# Reading a nanobody interface, side chain by side chain

Our target is an HTH cro/C1-type domain-containing protein.

Target sequence: MLVEIMKTNIKQYRKELKMTQEELAEAVDVTRQTIIALEQGRYNPSLTLAYRVTKALKRRYIEDVFSLEEID

Starting nanobody, numbered sequentially along the chain: EVQLVESGGRLVRTGGSLRLSCAASGRSSSNFDVGWFRQAPGKEREVVAAILLIGGITWHADFVKGRFTISRDNAKNTVYLQMNSLKPEDTAVYYCAADEIIGEGLAIWYWGQGTQVTVSS

In silico complex, binder last:
């Protein structure tokens, strides 16, 4: 199975809300480094974190913010 | 480690129902977030539904539109996806996945091998 890169719209939605990485991190109770890693696609969140980030970004659906991409 | 085995996928007519099972072994699935995902030919894998470790919160993707329900039976260490009002667009391989939180909400993911659901007209 080739599901390795999580594409995210975190940065886009965060900026629309004029929210800093630190502010988002506080909202979902993680460090700023964790938000940076998610935005860069370096690590996959748990479904719990994905849900909390989605709500913090005022989005209704996880798939608006996170999507899975297949790599070769 | 945790091992996940999906079952219940089969051929069904439009409008029909199926219940998929995700049997966990090795460790209790109640210690993980668990999700159902699907992948149709030529498309990316997409999230269908999830049951979260915190509070047993359930979540379903927009395309589900109330037709599917995720649930967990801790005594059987099994997570289910009840699928009603099936449409040809639901044809896909369905995967169960569990995530183990390793800190800061980041996780290690474990995937099953998938079960084929085919919805005919």
């Amino acid at each position: 199975m080739l599901v390795e890169i999580m594409k995210t719209n975190i940065k886009q939605y965060r900026k629309e809300l004029k929210m800093t990485q630190e502010e988002l991190a506080e909202a979902v109770d993680v460090t700023r480094q964790t938000i940076i890693a998610l935005e860069q696609g370096r690590y996959n969140p748990s479904l719990t974190l994905a849900y909390r980030v989605t709500k913090a970004l005022k989005r209704r659906y996880i798939e608006d913010v996170f999507s899975l991409e297949e790599i070769d | 480690e945790v091992q996940l085995v999906e079952s219940g996928g089969r051929l069904v007519r439009t409008g029909g129902s199926l219940r998929l099972s995700c049997a966990a072994s090795g460790r209790s699935s109640s210690n993980f977030d668990v999700g159902w995902f699907r992948q149709a030919p030529g498309k990316e894998r997409e999230v269908v539904a999830a049951i979260l470790l915190i509070g047993g919160i359930t979540w379903h993707a927009d395309f589900v539109k109330g037709r599917f329900t995720i649930s967990r039976d801790n005594a059987k260490n099994t997570v289910y996806l009840q699928m009603n009002s099936l449409k040809p667009e639901d044809t896909a391989v369905y995967y169960c996945a569990a995530d183990e939180i390793i800190g800061e909400g980041l996780a290690i993911w474990y995937w099953g091998q998938g079960t084929q659901v085919t919805v005919s007209s």

Every structure and every effect on binding that we discuss is computed, not measured.

## CDR2 and the target's central helix

Trial 1 makes the replacement I57L, and predicted binding is about the same. In the binder's CDR2, isoleucine only grazes target Y51, while leucine settles against the ring. That closer contact brings no clear gain, so the starting design remains the parent, the best design so far, on which we build.

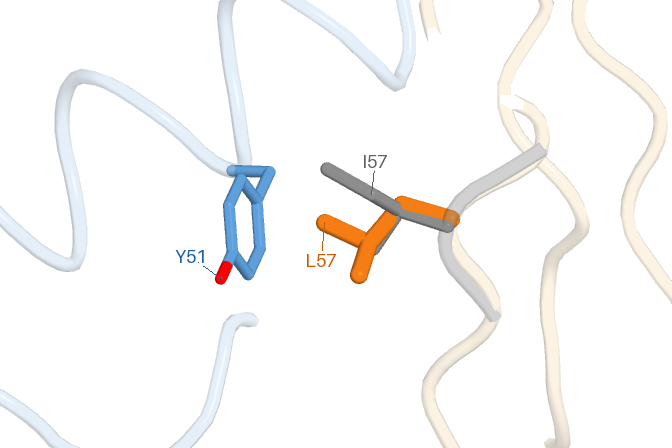
I57L beside target Y51, with the old side chain in gray, the new one in orange and the target in blue. These views use one predicted model apiece and draw its polar contacts as dashes; only those that persist from model to model count as bonds in the text.

Trial 2 combines A50V/I101L/E104N, and the modelled interaction hardly changes. Binder V50 rests against target L47, but L101 eases away from target S46. Binder N104 gives up glutamate's hydrogen bonds to target T31 and T34, bonding to T34 through its backbone instead. Gains and losses may cancel, and we keep the parent.

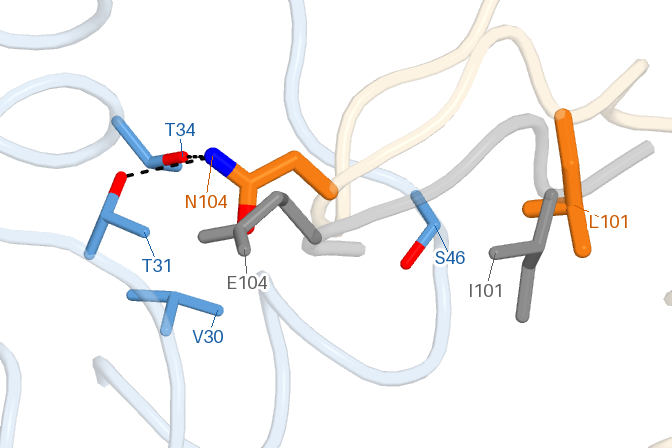
E104N and I101L with target V30, T31, T34 and S46.

In trial 3, D99R is computed to be highly unfavorable. Binder D99, in CDR3, lies against target S46 and hydrogen-bonds to the backbone of L47, where a helix begins. With arginine, no reliable complex emerges. The start of a helix exposes backbone NH groups that suit a carboxylate, so a long, positive side chain is plausibly a poor match.

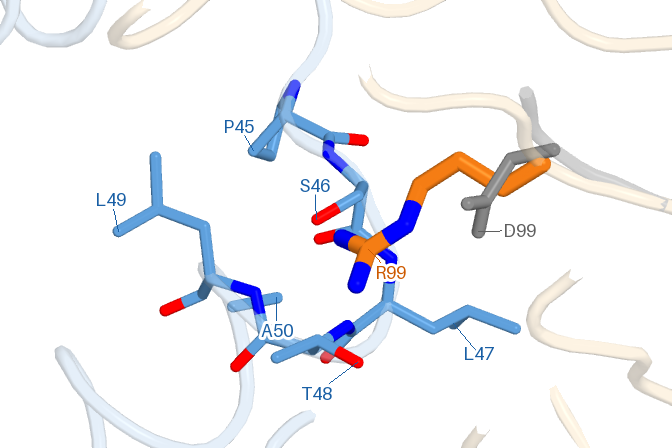
D99R overlaid on the parent's pose, beside target P45, S46, L47, T48, L49 and A50.

Trial 4, D33L, gives weaker predicted binding. From CDR1, binder D33 reaches that same helical turn, hydrogen-bonding to the backbone of target L47 and T48 and to the T48 side chain. Leucine still touches L47 but can form none of those bonds, which probably accounts for the cost.

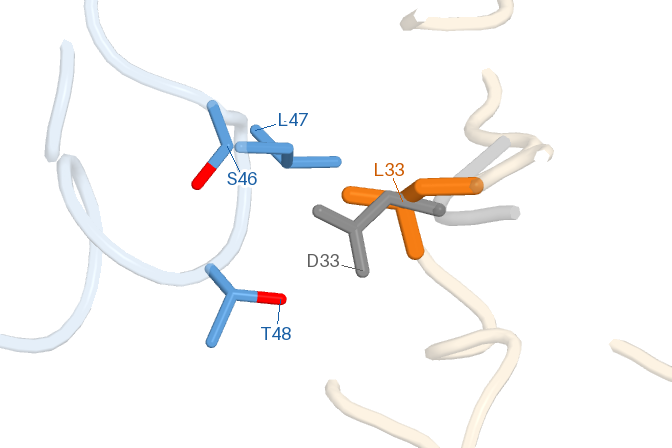
D33L with target S46, L47 and T48.

With L52H in trial 5, the calculation shows no real preference. The binder's CDR2 leucine spans target L47, T48 and Y51, whereas histidine keeps only T48. Elsewhere, binder F37 and A50 close in on target L47, perhaps making up the difference.

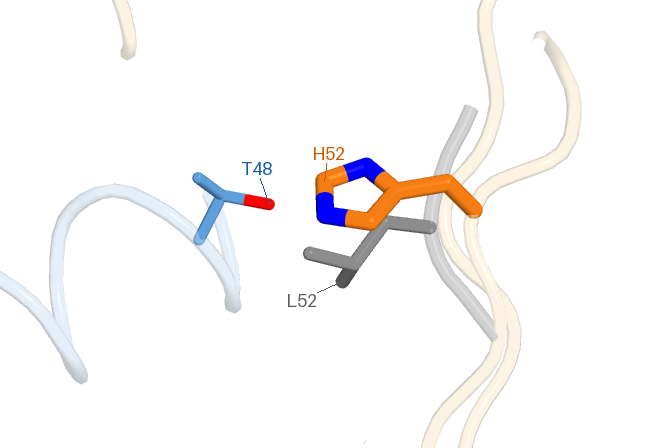
L52H near target T48, with the parent overlaid on the variant's pose.

Trial 6 brings D33N/E104L/G105L, and the modelled interaction gets much weaker. In the parent, binder D33 bonds to target L47 and T48, E104 to target T31 and T34, and the G105 backbone to target S46. The variant cannot be placed with any certainty. Disturbing these polar contacts together is a likely cause, but we cannot single out one replacement.

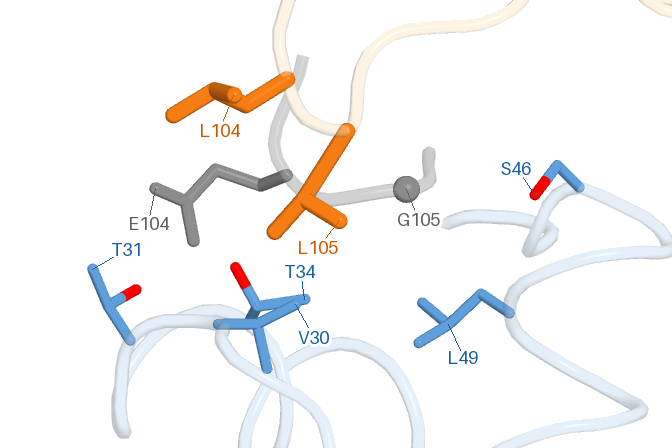
G105L and E104L overlaid on the parent's pose, with target V30, T31, T34, S46 and L49.

Trial 7, L52R, leaves predicted binding essentially level. Arginine gives up leucine's packing and merely brushes target T48, while binder F37 gains contact with target L47, and binder V47 with target I62. As with histidine, the surrounding interface seems to adjust. The parent is still our starting design.

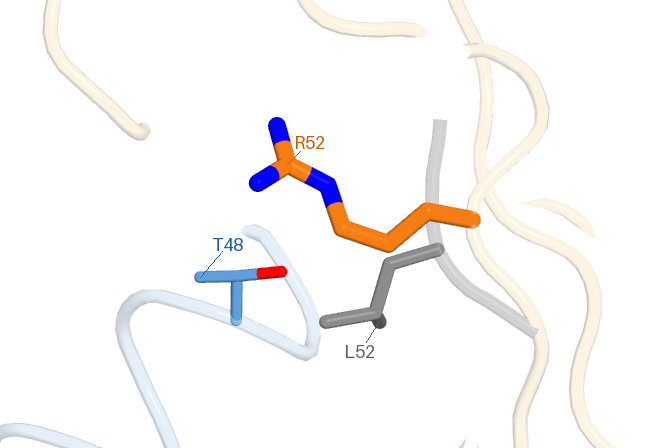
L52R near target T48, with the parent superimposed on the variant's pose.

## CDR3 and the loop leading into the helix

In trial 8, D99H is expected to hurt binding. Histidine keeps the hydrogen bond to the target L47 backbone and lies against both S46 and L47. But the negative charge is gone, and binder D33 loses its bond to the target T48 backbone. Keeping the local hydrogen bond is apparently not enough.

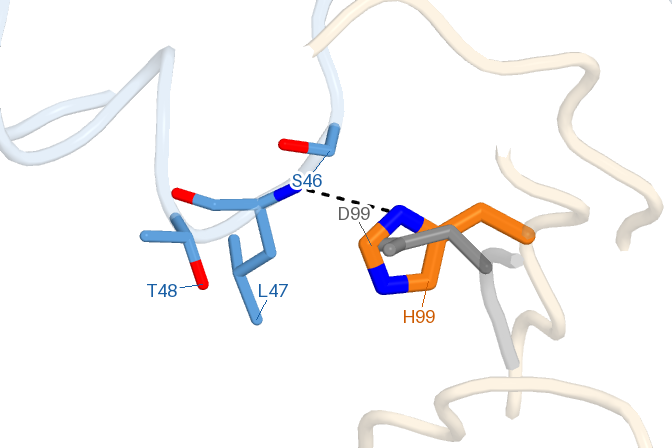
D99H with target S46, L47 and T48.

Trial 9, I54Y/D99A/W109I, is heavily disfavored by the calculation. Binder I54 only skims target T48 in the parent, but D99 and W109 bond to the backbone of target L47 and P45, respectively. Alanine and isoleucine side chains cannot do that. With no dependable structure for the variant, each replacement's share stays unknown.

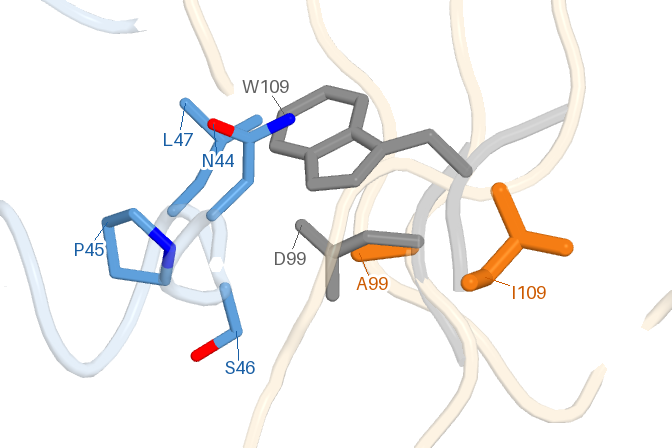
W109I and D99A overlaid on the parent's pose, with target N44, P45, S46 and L47.

For trial 10, E104K/G105Y/A107S, predicted binding is weaker. Binder K104 trades the bonds to target T31 and T34 for a salt bridge with D29, and binder Y105 leans on target T34 and Y43. Meanwhile, positions 105 and 107 lose their backbone pairing with target S46 and N44, and binder L106 leaves target T34 and L38. The new contacts seem a poor exchange for CDR3's original seating.

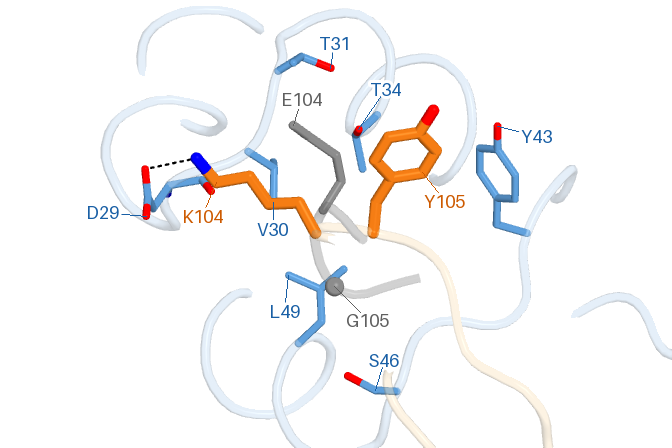
G105Y and E104K with target D29, V30, T31, T34, Y43, S46 and L49.

Trial 11 makes W109Y, and the modelled interaction gets stronger. The binder's tryptophan bonds to the target P45 backbone and rests on L47. Tyrosine does both, adds a bond to the L47 backbone, and nestles against target M6, N44 and P45. Its smaller ring may fit more snugly, and its hydroxyl can both donate and accept hydrogen bonds. This variant becomes the parent.

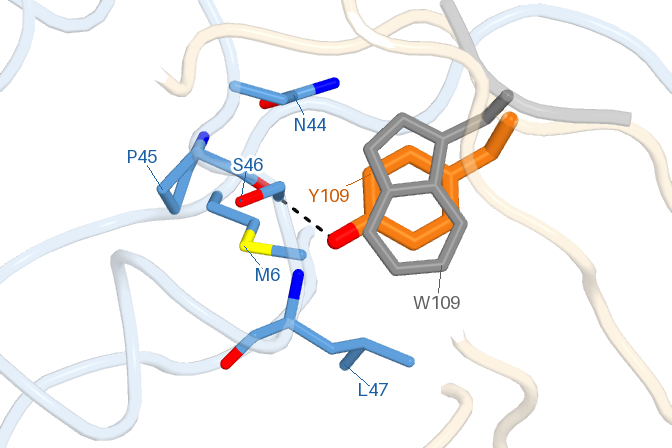
W109Y with target M6, N44, P45, S46 and L47.

## The flanks around target Y51 and T31

In trial 12, L52V is computed to be unfavorable. The shorter valine loses leucine's packing against target L47, T48 and Y51, and binder D62 loses its backbone bond to target E63. Yet arginine shed the same packing without penalty in the earlier parent, so that loss alone does not explain the result.

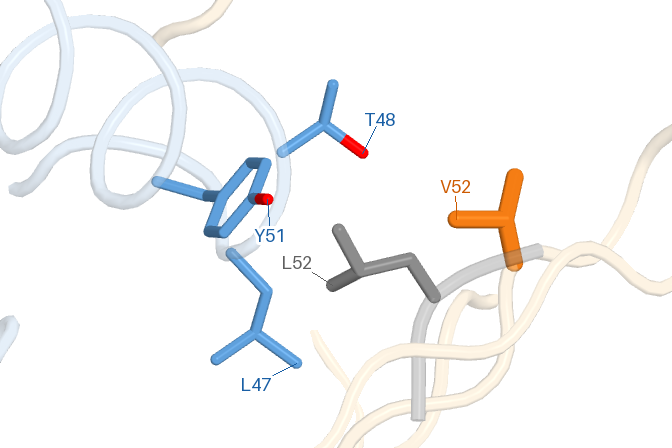
L52V with target L47, T48 and Y51.

Trial 13, E104D, is expected to help binding. The binder's aspartate preserves glutamate's hydrogen bonds to target T31 and T34 and also tucks against V30. A shorter side chain may hold the same carboxylate in place while giving up less freedom of movement. We carry D104 forward with Y109.

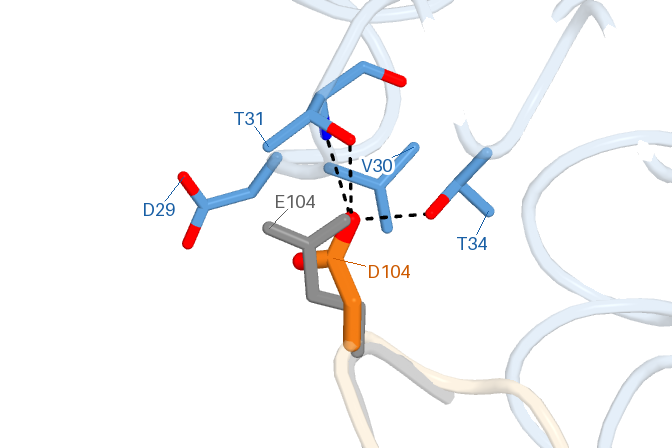
E104D with target D29, V30, T31 and T34.

Trial 14 combines A50I/G55I/W59Y in CDR2, and predicted binding is stronger. Binder I50 presses on target L47, which alanine scarcely reached, and I55 meets target Y51, where glycine had no lasting contact. In this parent, W59 rests only on target I62. Tyrosine also covers target Y51 and Y61, and hydrogen-bonds to E63 and the I62 backbone. Both packing and polar bonds may contribute, and all three replacements enter the parent together.

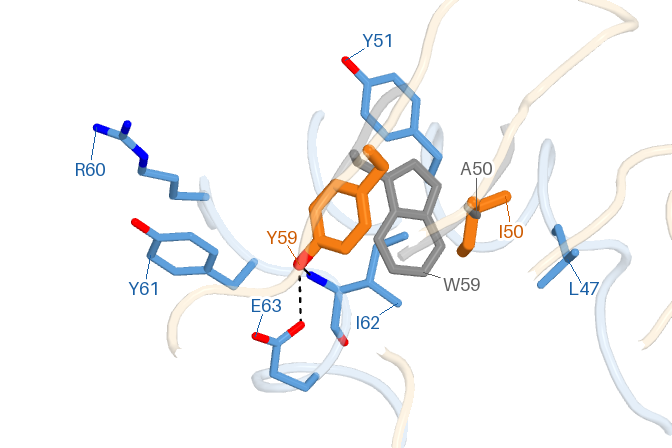
W59Y and A50I with target L47, Y51, R60, Y61, I62 and E63.

## Across the CDR loops

With D33A/Y59E/G105R in trial 15, predicted binding is far weaker. The variant has no trustworthy bound arrangement, so we reason from the parent. Alanine removes the binder carboxylate that bonds to target T48, glutamate replaces a ring with a negative charge near target E63, and arginine adds bulk where glycine pairs with target S46. Any of these could matter.

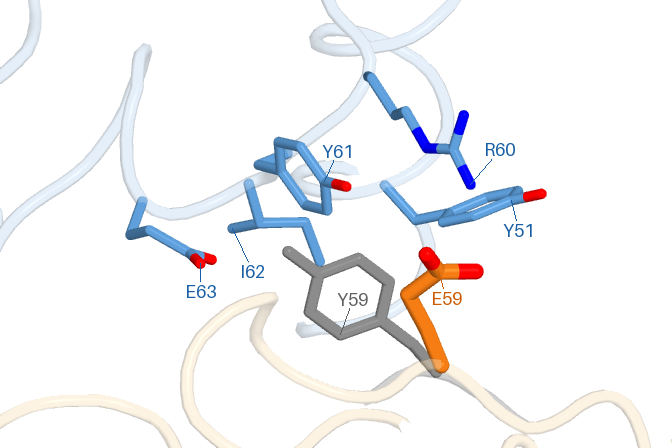
Y59E overlaid on the parent's pose, with target Y51, R60, Y61, I62 and E63.

Trial 16, D33F/I101N/L106D, is expected to hurt binding severely, and its position on the target is unresolved. Binder I101 has only a glancing contact with target S46 to lose. However, F33 cannot reproduce aspartate's bonds to target T48, and D106 would put a charge where leucine lies against target T34, L38 and Y43. These are plausible costs, though the trial does not separate them.

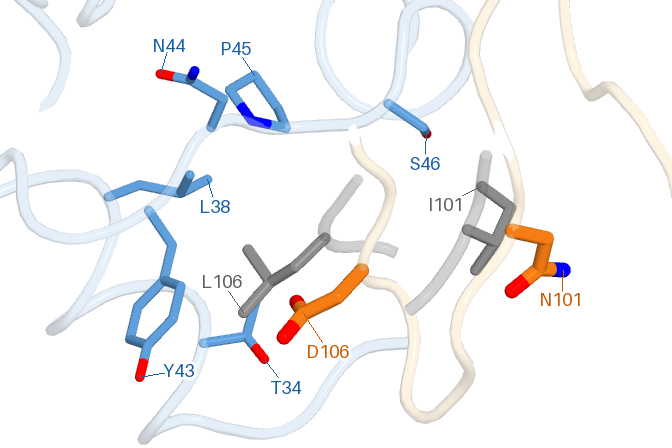
L106D and I101N overlaid on the parent's pose, with target T34, L38, Y43, N44, P45 and S46.

In trial 17, I55L/Y59W/L106G, the modelled interaction gets weaker. Binder L55 keeps target Y51 and adds T48. Binder W59 still packs broadly, but bonds to the target R60 backbone in place of I62 and E63. Binder G106 makes a backbone bond to target Y43 but loses leucine's packing against T34, L38 and Y43. The losses presumably outweigh the gains.

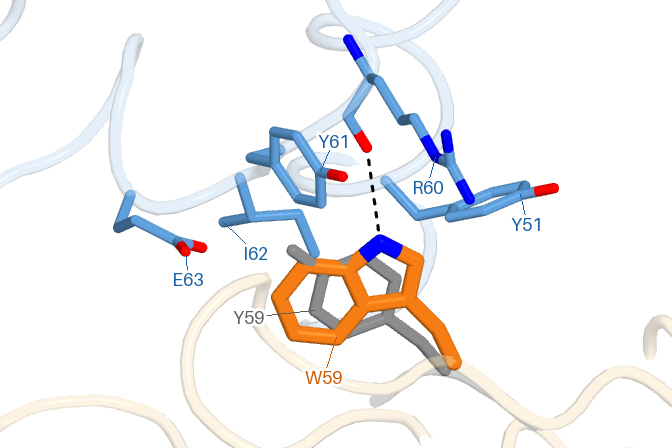
Y59W with target Y51, R60, Y61, I62 and E63.

Trial 18, D99Q, is disfavored by the calculation. Glutamine retains the contact with target S46 and the bond to the L47 backbone, and adds packing on L47, so the contacts do not explain the drop. Taken with histidine and arginine, it suggests that binder position 99 needs aspartate's charge, its compactness, or both. We keep the parent.

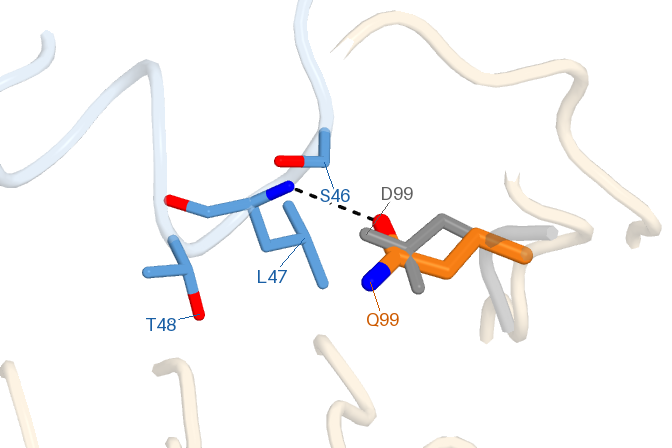
D99Q with target S46, L47 and T48.

## The whole interface

The best design overall comes from trial 14. It carries A50I/G55I/W59Y/E104D/W109Y, and its predicted binding is far stronger than that of the starting nanobody.

Final sequence: EVQLVESGGRLVRTGGSLRLSCAASGRSSSNFDVGWFRQAPGKEREVVAIILLIIGITYHADFVKGRFTISRDNAKNTVYLQMNSLKPEDTAVYYCAADEIIGDGLAIYYWGQGTQVTVSS

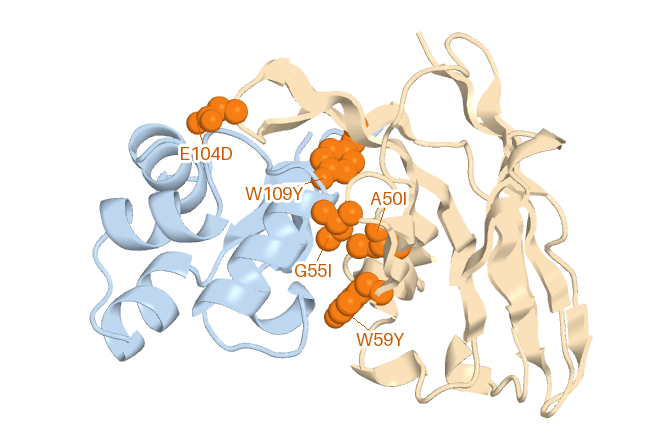
The final complex, with the target in pale blue, the binder in pale orange and the side chains that differ from the start as orange spheres.

So what does this target want? The predictions favor short, acidic side chains facing its exposed backbone: binder D33 and D99 at target L47 and T48, and binder D104 at target T31 and T34. In CDR3, they favor keeping G105 and A107, whose backbones pair with target S46 and N44, and a hydrophobic L106 against target L38 and Y43, although those positions were only changed in combinations. At binder position 109, tyrosine is preferred to tryptophan, offering both packing and bonds to the target backbone.

In CDR2, the predictions favor I50, I55 and Y59 as a set, with nonpolar surface against target L47 and Y51 and a hydroxyl reaching target I62 and E63. Binder position 57 accepts either isoleucine or leucine, and position 52 tolerates histidine or arginine in the starting background.

The calculations argue against valine at binder position 52, against larger neutral or positive residues at 99, and against a hydrophobic residue at 33. They also disfavor every combination tried that puts bulk at 105 or removes the leucine at 106.